# A minibinder interface on a Woesearchaeota VapC toxin

The surface under review belongs to a VapC family toxin, part of a type II toxin-antitoxin system from a Candidatus Woesearchaeota archaeon. It is mostly helical, with hydrophobic side chains bordered by acidic and basic ones. An 86-residue minibinder covers it using its second and third helices and the loop between them.

Target sequence: MSGIAFIDASIFLEVFFDDAKAEECEKFLKSLGADEKIGYTSDFLIYACIIAIENRFKGPKKLENALIFFKNCPNLTVLRPRWDELHYAIQVIKSEKLDFDDSLVVACMKSNGITKLASLDRHFDKVRGIERVLK

Starting binder: QKEVTPEEAEKLIRDLIENPKNAGERIDAELAQFWLDDDDEDDEEMNKIIARFARRFLRSKGASASNLSDEQLTKIARKVYREVNQ

Predicted starting complex, target first:
Amino acid sequence: MSGIAFIDASIFLEVFFDDAKAEECEKFLKSLGADEKIGYTSDFLIYACIIAIENRFKGPKKLENALIFFKNCPNLTVLRPRWDELHYAIQVIKSEKLDFDDSLVVACMKSNGITKLASLDRHFDKVRGIERVLK
Amino acid sequence: QKEVTPEEAEKLIRDLIENPKNAGERIDAELAQFWLDDDDEDDEEMNKIIARFARRFLRSKGASASNLSDEQLTKIARKVYREVNQ
């Protein structure tokens, strides 16, 4: 088993919007299927992606195709935060001074023993126990 | 990198859409579907994205399309997508 990483919405959105780091993010996602990595994300991040796509593109075809992408993405496991993780995210807000969404990412990672985070968001660099990969 | 003709680019793109051979190509095919499956083929922003993606995909196959314009690549990709999904 190669590496395990949690994948933030910024990675997926960079690719969908073909932004400046799209090629790097695309390569990272393709590495999941090449037996190098196992990826985790969370349902709330998929919803955040869907909302961002809806704000950028007209019509439901892009939303449908984004959902199909997440359904078919190889080696991607979608977590669902439970009450314990939601409550712990409040403690992370207090200790790390992140907003709720970023704090919930941290909570999900710690609850599942995941230390590597694929994210373009530098706010995670201050969080102990998390190594931000794909900068 | 080997420069490709329009016909060679078309063949590579068609093979991706029809028969992705591994997990990486399945991701490429899903991304192609995300961008190509839309109702407005005159969307200039989307067409630029499609051209950039086609160039990245071709590079991953050891190919270069520097001799092809963005418009040529976009037309090829959209033509292939329509034909495969008939």

All structures and effects on binding here are computational predictions, not measurements. Each variant is compared with the parent sequence, the best design at that point, which carries forward unless a replacement is stated.

## Helix 2 and its charged flanks

Engagement of the target by the Phe34Glu/Glu45Asp variant is predicted to wane sharply. In the parent, the binder's Phe34 lies among target Phe16, Ile53, Phe57, Lys62, Asn65 and Ala66, while its Glu45 in helix 3 pairs with target Arg56. The variant has no reliable pose. Putting a carboxylate in a largely hydrophobic pocket is the likely cost, although the shorter acid at 45 may contribute.

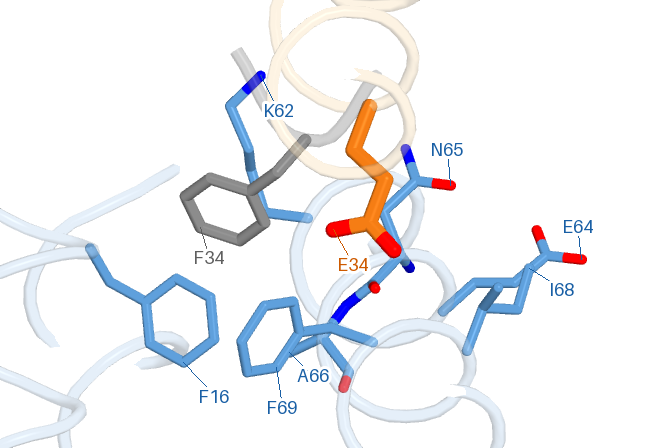
Phe34Glu laid onto the parent's pose near target Phe16, Lys62 and Asn65, with the old side chain gray, the new one orange and target residues blue. Each close-up shows one of several predicted models, with close polar atoms joined by dashes; the discussion ignores those that don't recur across predictions.

Arg26Tyr/Asp39Glu amounts to a neutral change in predicted binding. The binder's Arg26 only grazes target Pro74, and tyrosine finds no lasting contact. In the loop, Glu39 still rests against target Lys61 but loses the salt bridge that aspartate makes, suggesting that this pairing is dispensable.

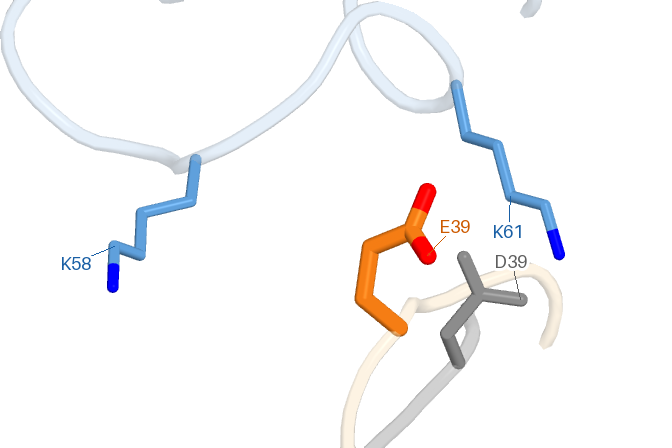
Asp39Glu beside target Lys58 and Lys61.

Incorporating Asp28Glu/Arg56Lys is expected to reduce affinity. Either acid at binder position 28 pairs with target Lys30 while sitting near the like-charged Glu26. In helix 3, the binder's Arg56 bridges target Asp18 and Glu26 and touches Glu23, whereas lysine keeps only the Glu26 bridge. Arginine's broad guanidinium probably serves this acidic cluster better than a single amine.

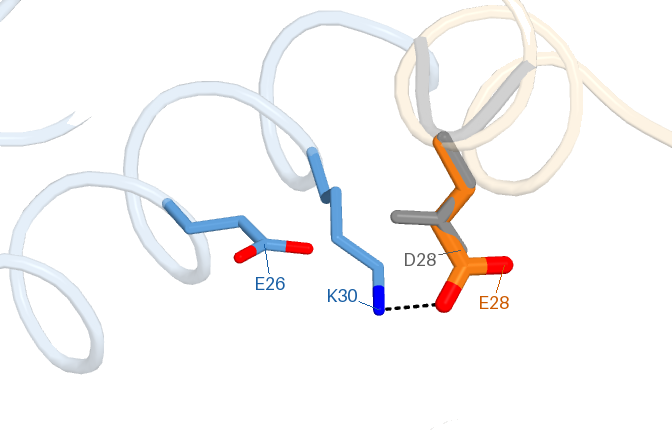
Asp28Glu with target Glu26 and Lys30.

## The two ends of helix 2

With Arg26Lys/Ile27Ser in place, the binder falls far below the parent sequence in predicted binding. Lys26 has no persistent contact, but the arginine had little to lose. The binder's Ile27 fits against target Leu29, Lys30 and Pro74, and serine reaches only Lys30. Binder Ala23 also loses its contacts, so a small polar residue at 27 plausibly loosens this whole end of the helix.

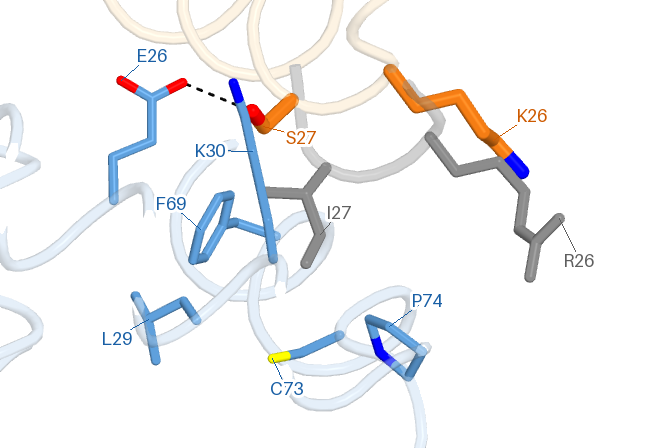
Arg26Lys/Ile27Ser near target Leu29, Lys30 and Pro74.

According to the model, Ala23Gly/Asp28Glu leaves binding essentially unaffected. Without its methyl group, binder position 23 only brushes target Gly33 and Pro74, and Glu28 preserves the aspartate's contacts. This tolerance points to Arg56Lys as the likelier cause of the earlier loss alongside Asp28Glu.

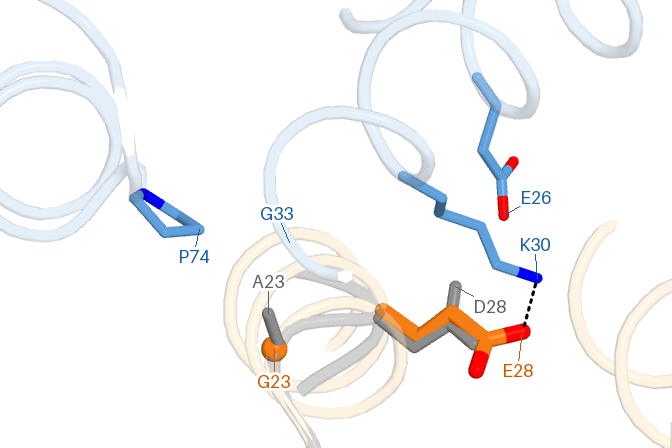
Ala23Gly/Asp28Glu with target Glu26, Lys30, Gly33 and Pro74.

Predicted engagement of the target intensifies with Ala23Pro/Trp35Phe. The binder's Pro23 covers target Gly33 and Pro74, as alanine does. Phe35 gives up tryptophan's packing on target Val15 and its hydrogen bonds to Phe16 and Lys62, retaining only light contact. The contacts do not explain the gain; proline may stiffen the start of the helix, but neither mutation is tested alone. This variant becomes the parent sequence.

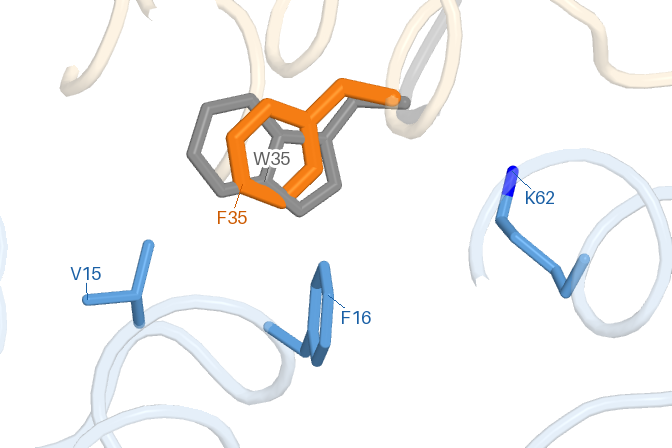
Trp35Phe beside target Val15, Phe16 and Lys62.

For Ile27Val/Glu30Leu, the computed verdict is an improvement. The binder's Val27 keeps target Lys30 and Pro74 and regains Leu29, which isoleucine no longer reaches in the parent. Leu30 surrenders glutamate's hydrogen bond to target Asn72 but adds Ile68 to its packing on Phe69 and Asn72. A nonpolar side chain plausibly suits this hydrophobic patch better than an acid. Both mutations pass into the new parent sequence.

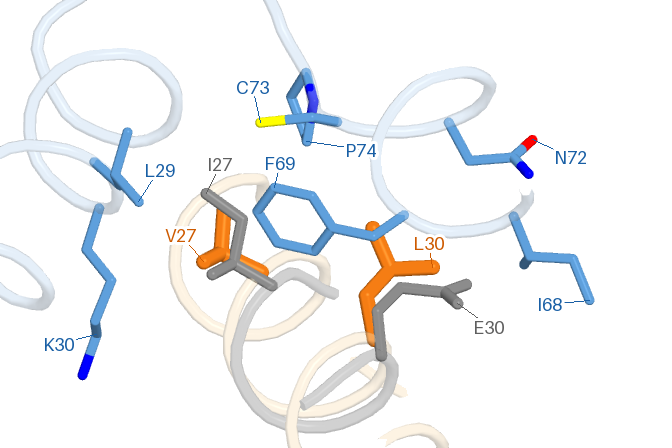
Ile27Val/Glu30Leu against target Leu29, Lys30, Ile68, Phe69, Asn72 and Pro74.

Introducing Leu30Glu/Phe35Tyr is predicted to lower affinity. Glutamate at binder position 30 recovers the hydrogen bond to target Asn72 and loses Ile68. Tyr35 exchanges packing on target Phe16 for hydrogen bonds to Val15 and Lys62, and binder Leu31 also leaves Phe16. Both mutations trade nonpolar contact for polar contact, apparently a poor exchange here, though their shares cannot be separated.

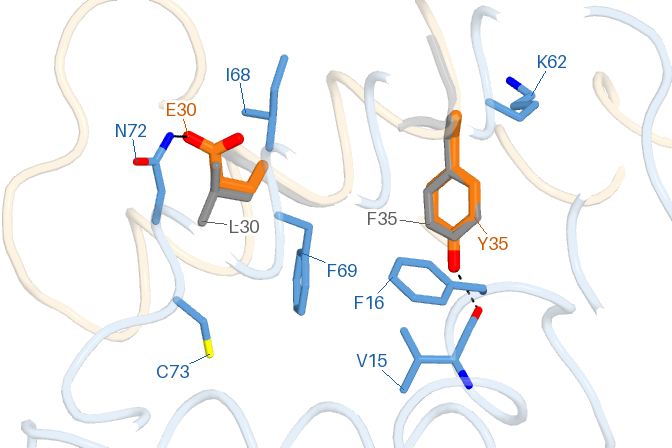
Leu30Glu/Phe35Tyr with target Val15, Phe16, Lys62, Ile68, Phe69 and Asn72.

## Helix 3 and the connecting loop

With Phe35Leu/Ile49His, the binder is modelled to match the parent sequence. Leu35 drops the contact with target Phe16 and makes a backbone hydrogen bond with Lys62. In helix 3, His49 lies against target Asp18 just as isoleucine does. An aromatic ring at binder position 35 therefore seems optional.

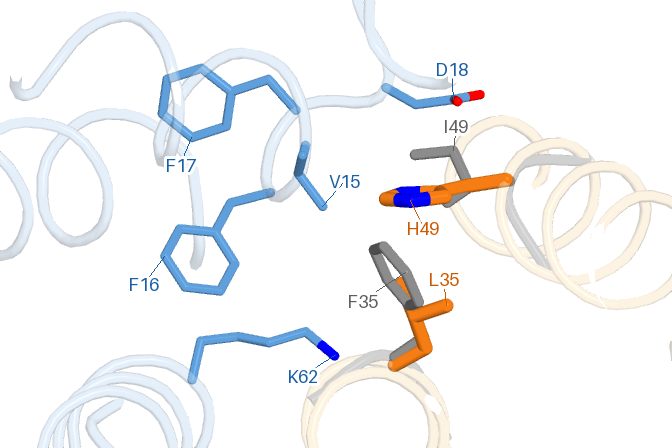
Phe35Leu/Ile49His near target Phe16, Asp18 and Lys62.

The model finds that Asp28Glu/Ile49His leaves binding about where it was. The binder's Glu28 again pairs with target Lys30, and His49 now hydrogen-bonds to target Asp18. The added bond brings no net benefit, perhaps because it is exposed to water or because binder Leu30 slips off target Ile68.

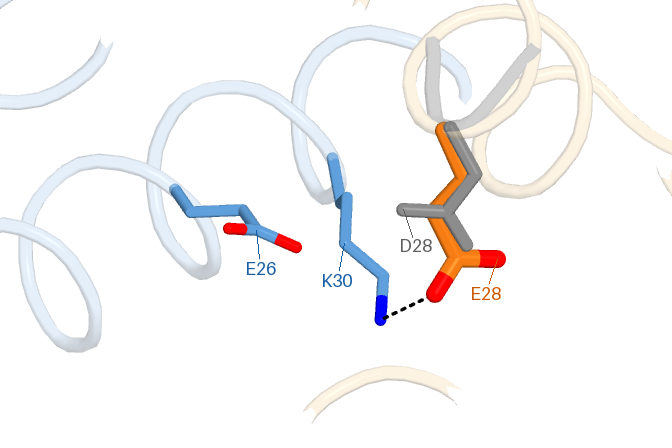
Asp28Glu next to target Glu26 and Lys30.

Engagement by the Asp37Tyr/Arg56Asn variant is computed to fall steeply. The binder's loop residue Asp37 forms a salt bridge with target Lys61 and a hydrogen bond with Asn65, while tyrosine merely leans on both. Binder Asn56 hydrogen-bonds to target Glu23 but cannot replace arginine's bridges to Asp18 and Glu26. Charge pairing thus disappears at two separate sites, which probably explains the size of the loss.

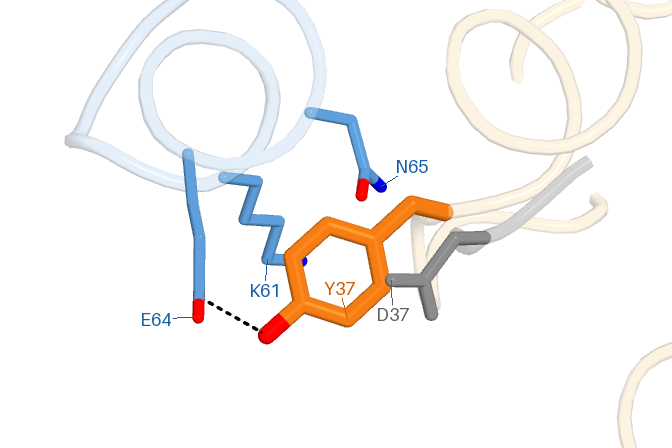
Asp37Tyr near target Lys61, Glu64 and Asn65.

The prediction for Asp28Glu/Asp37Tyr is a setback. The binder's Glu28 keeps the usual contacts, whereas Tyr37 again forfeits the bridge to target Lys61 and the hydrogen bond to Asn65. Since Asp28Glu is tolerated in other pairings, the tyrosine is the likely culprit. The milder loss with binder Arg56 intact suggests that the arginine matters too.

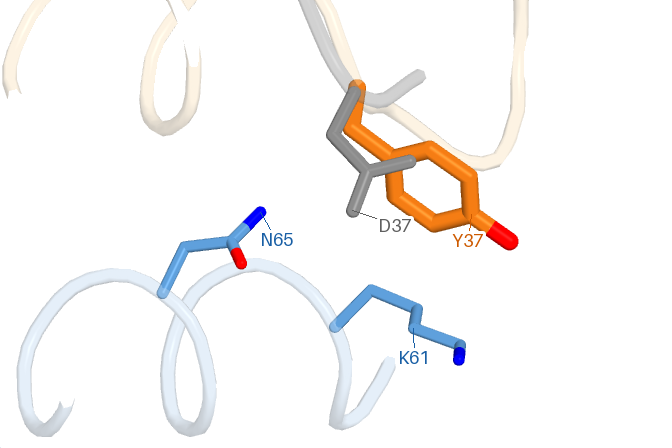
Asp37Tyr with target Lys61 and Asn65.

## The target-facing side of helix 2

Incorporating Val27Phe/Leu30Tyr is expected to weaken binding. The binder's Phe27 reaches target Glu26 and Phe69 but leaves Pro74. Tyr30 hydrogen-bonds to target Asn72 and loses Phe69. Binder Pro23 and Arg26 also come away from Pro74, so the two rings may be too bulky for the helix to sit closely.

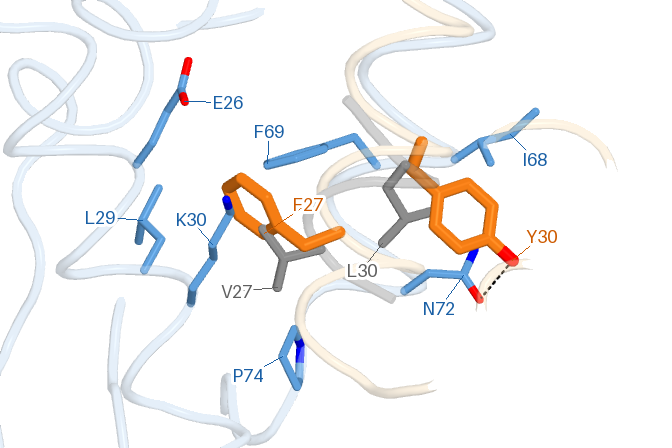
Val27Phe/Leu30Tyr among target Glu26, Leu29, Lys30, Ile68, Phe69, Asn72 and Pro74.

Carrying Leu31Arg/Phe34Ala, the binder is predicted to underperform the parent sequence by a wide margin. Its Leu31 normally nestles against target Val15, Phe16, Glu26 and Phe69, next to the pocket that binder Phe34 fills. No dependable pose emerges for the variant. Adding a charge to this hydrophobic centre while emptying the pocket could readily account for that, but either mutation might dominate.

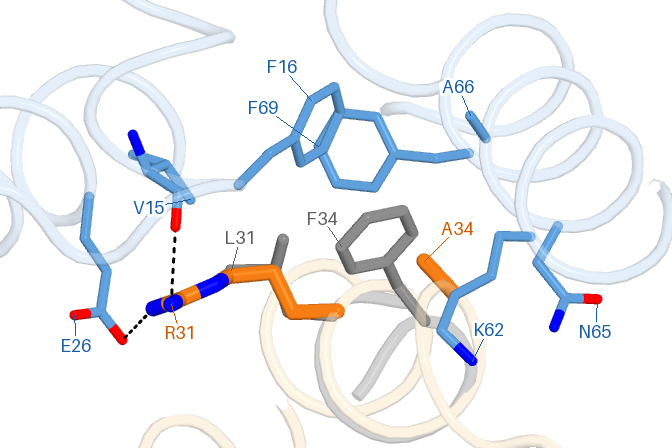
Leu31Arg/Phe34Ala with target Val15, Phe16, Glu26, Ala66 and Phe69.

In the model, Gln33Glu/Phe34Arg greatly decreases binding. The binder's Glu33 loses glutamine's hydrogen bond to target Asn65 and hardly meets the surface. Arg34 hydrogen-bonds to the backbone of target Phe16 and Lys62 but abandons Ile53, Phe57 and Ala66. Those bonds appear to be a poor substitute for a ring filling the pocket.

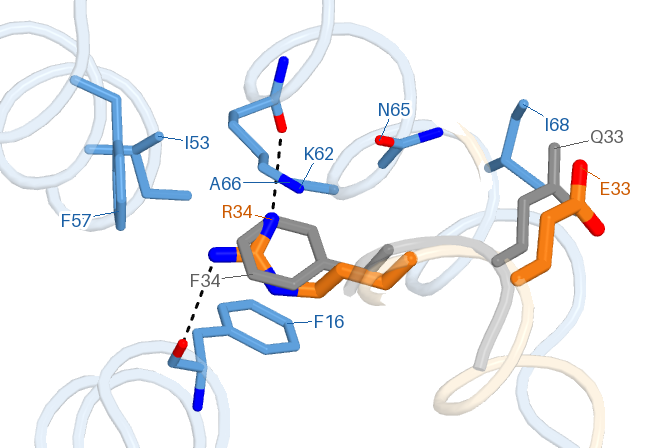
Gln33Glu/Phe34Arg near target Phe16, Ile53, Phe57, Lys62, Asn65 and Ala66.

Predicted engagement persists virtually unchanged with Gly24Glu/Ser60Ala. The binder's Glu24 settles against target Lys30 and Ala34 without forming a salt bridge, where glycine only skims Lys30. In helix 3, alanine at 60 is as remote from Lys30 as serine. Both positions seem too peripheral for these changes to count.

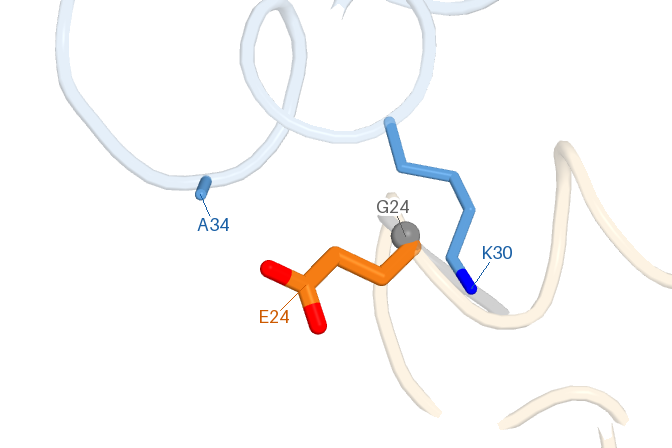
Gly24Glu beside target Lys30 and Ala34.

Phe34Thr/Glu45Lys comes out as a predicted setback. The binder's Thr34 keeps the backbone hydrogen bond with target Lys62 and touches Asn65, but leaves the hydrophobic pocket walls uncovered. Lys45 loses glutamate's bridge to target Arg56 and makes no stable contact. The loss is smaller than with the other replacements of Phe34, and the contacts do not show why.

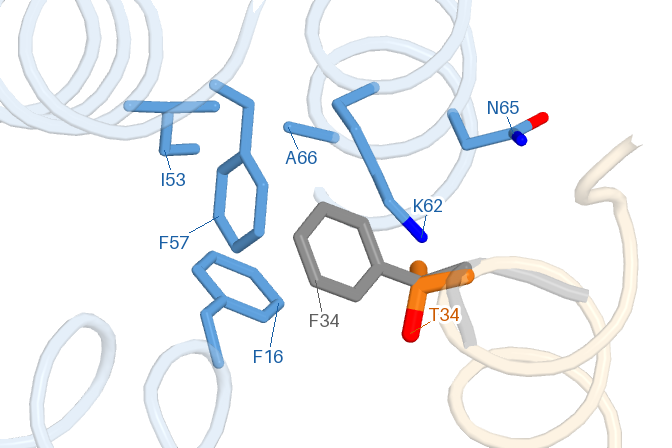
Phe34Thr with target Phe16, Ile53, Phe57, Lys62, Asn65 and Ala66.

## What this surface asks of a binder

The best design carries Ala23Pro/Ile27Val/Glu30Leu/Trp35Phe. Its interface is modelled with confidence, and its predicted binding is far better than that of the starting binder.

Final binder: QKEVTPEEAEKLIRDLIENPKNPGERVDALLAQFFLDDDDEDDEEMNKIIARFARRFLRSKGASASNLSDEQLTKIARKVYREVNQ

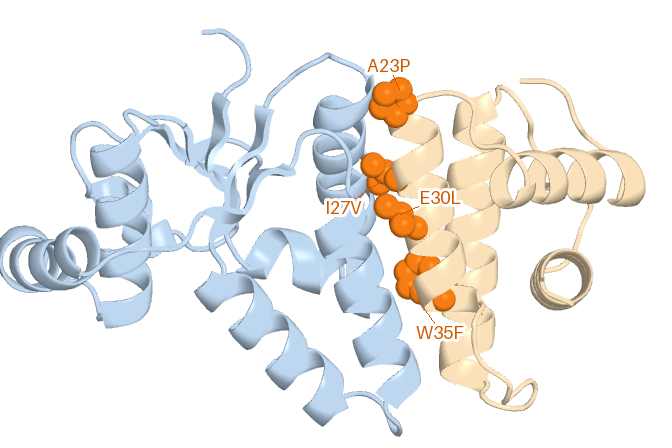
The final complex, with the target pale blue, the binder pale orange and the side chains that differ from the start as orange spheres.

The predictions favor a hydrophobic stripe along binder helix 2. Phe34 fills the pocket formed by target Phe16, Ile53, Phe57 and Ala66, with binder Leu31 alongside. Modest aliphatic residues suit its neighbours: valine at 27 against target Leu29 and Pro74, and leucine at 30 against target Ile68 and Phe69. Proline at 23 and phenylalanine at 35 help as a pair, and leucine also seems acceptable at 35.

Around that stripe, the predictions favor complementary charges, especially binder Arg56 facing target Asp18 and Glu26, and binder Asp37 facing target Lys61. Binder positions 24, 39, 49 and 60 tolerate the substitutions tried, and either acid appears to serve at 28.

The changes to avoid are charged or small residues at 34, a charge at 31, serine at 27, paired aromatics at 27 and 30, and loss of the salt bridges at 37 and 56. Because every variant carries two mutations, these preferences for individual positions remain inferences.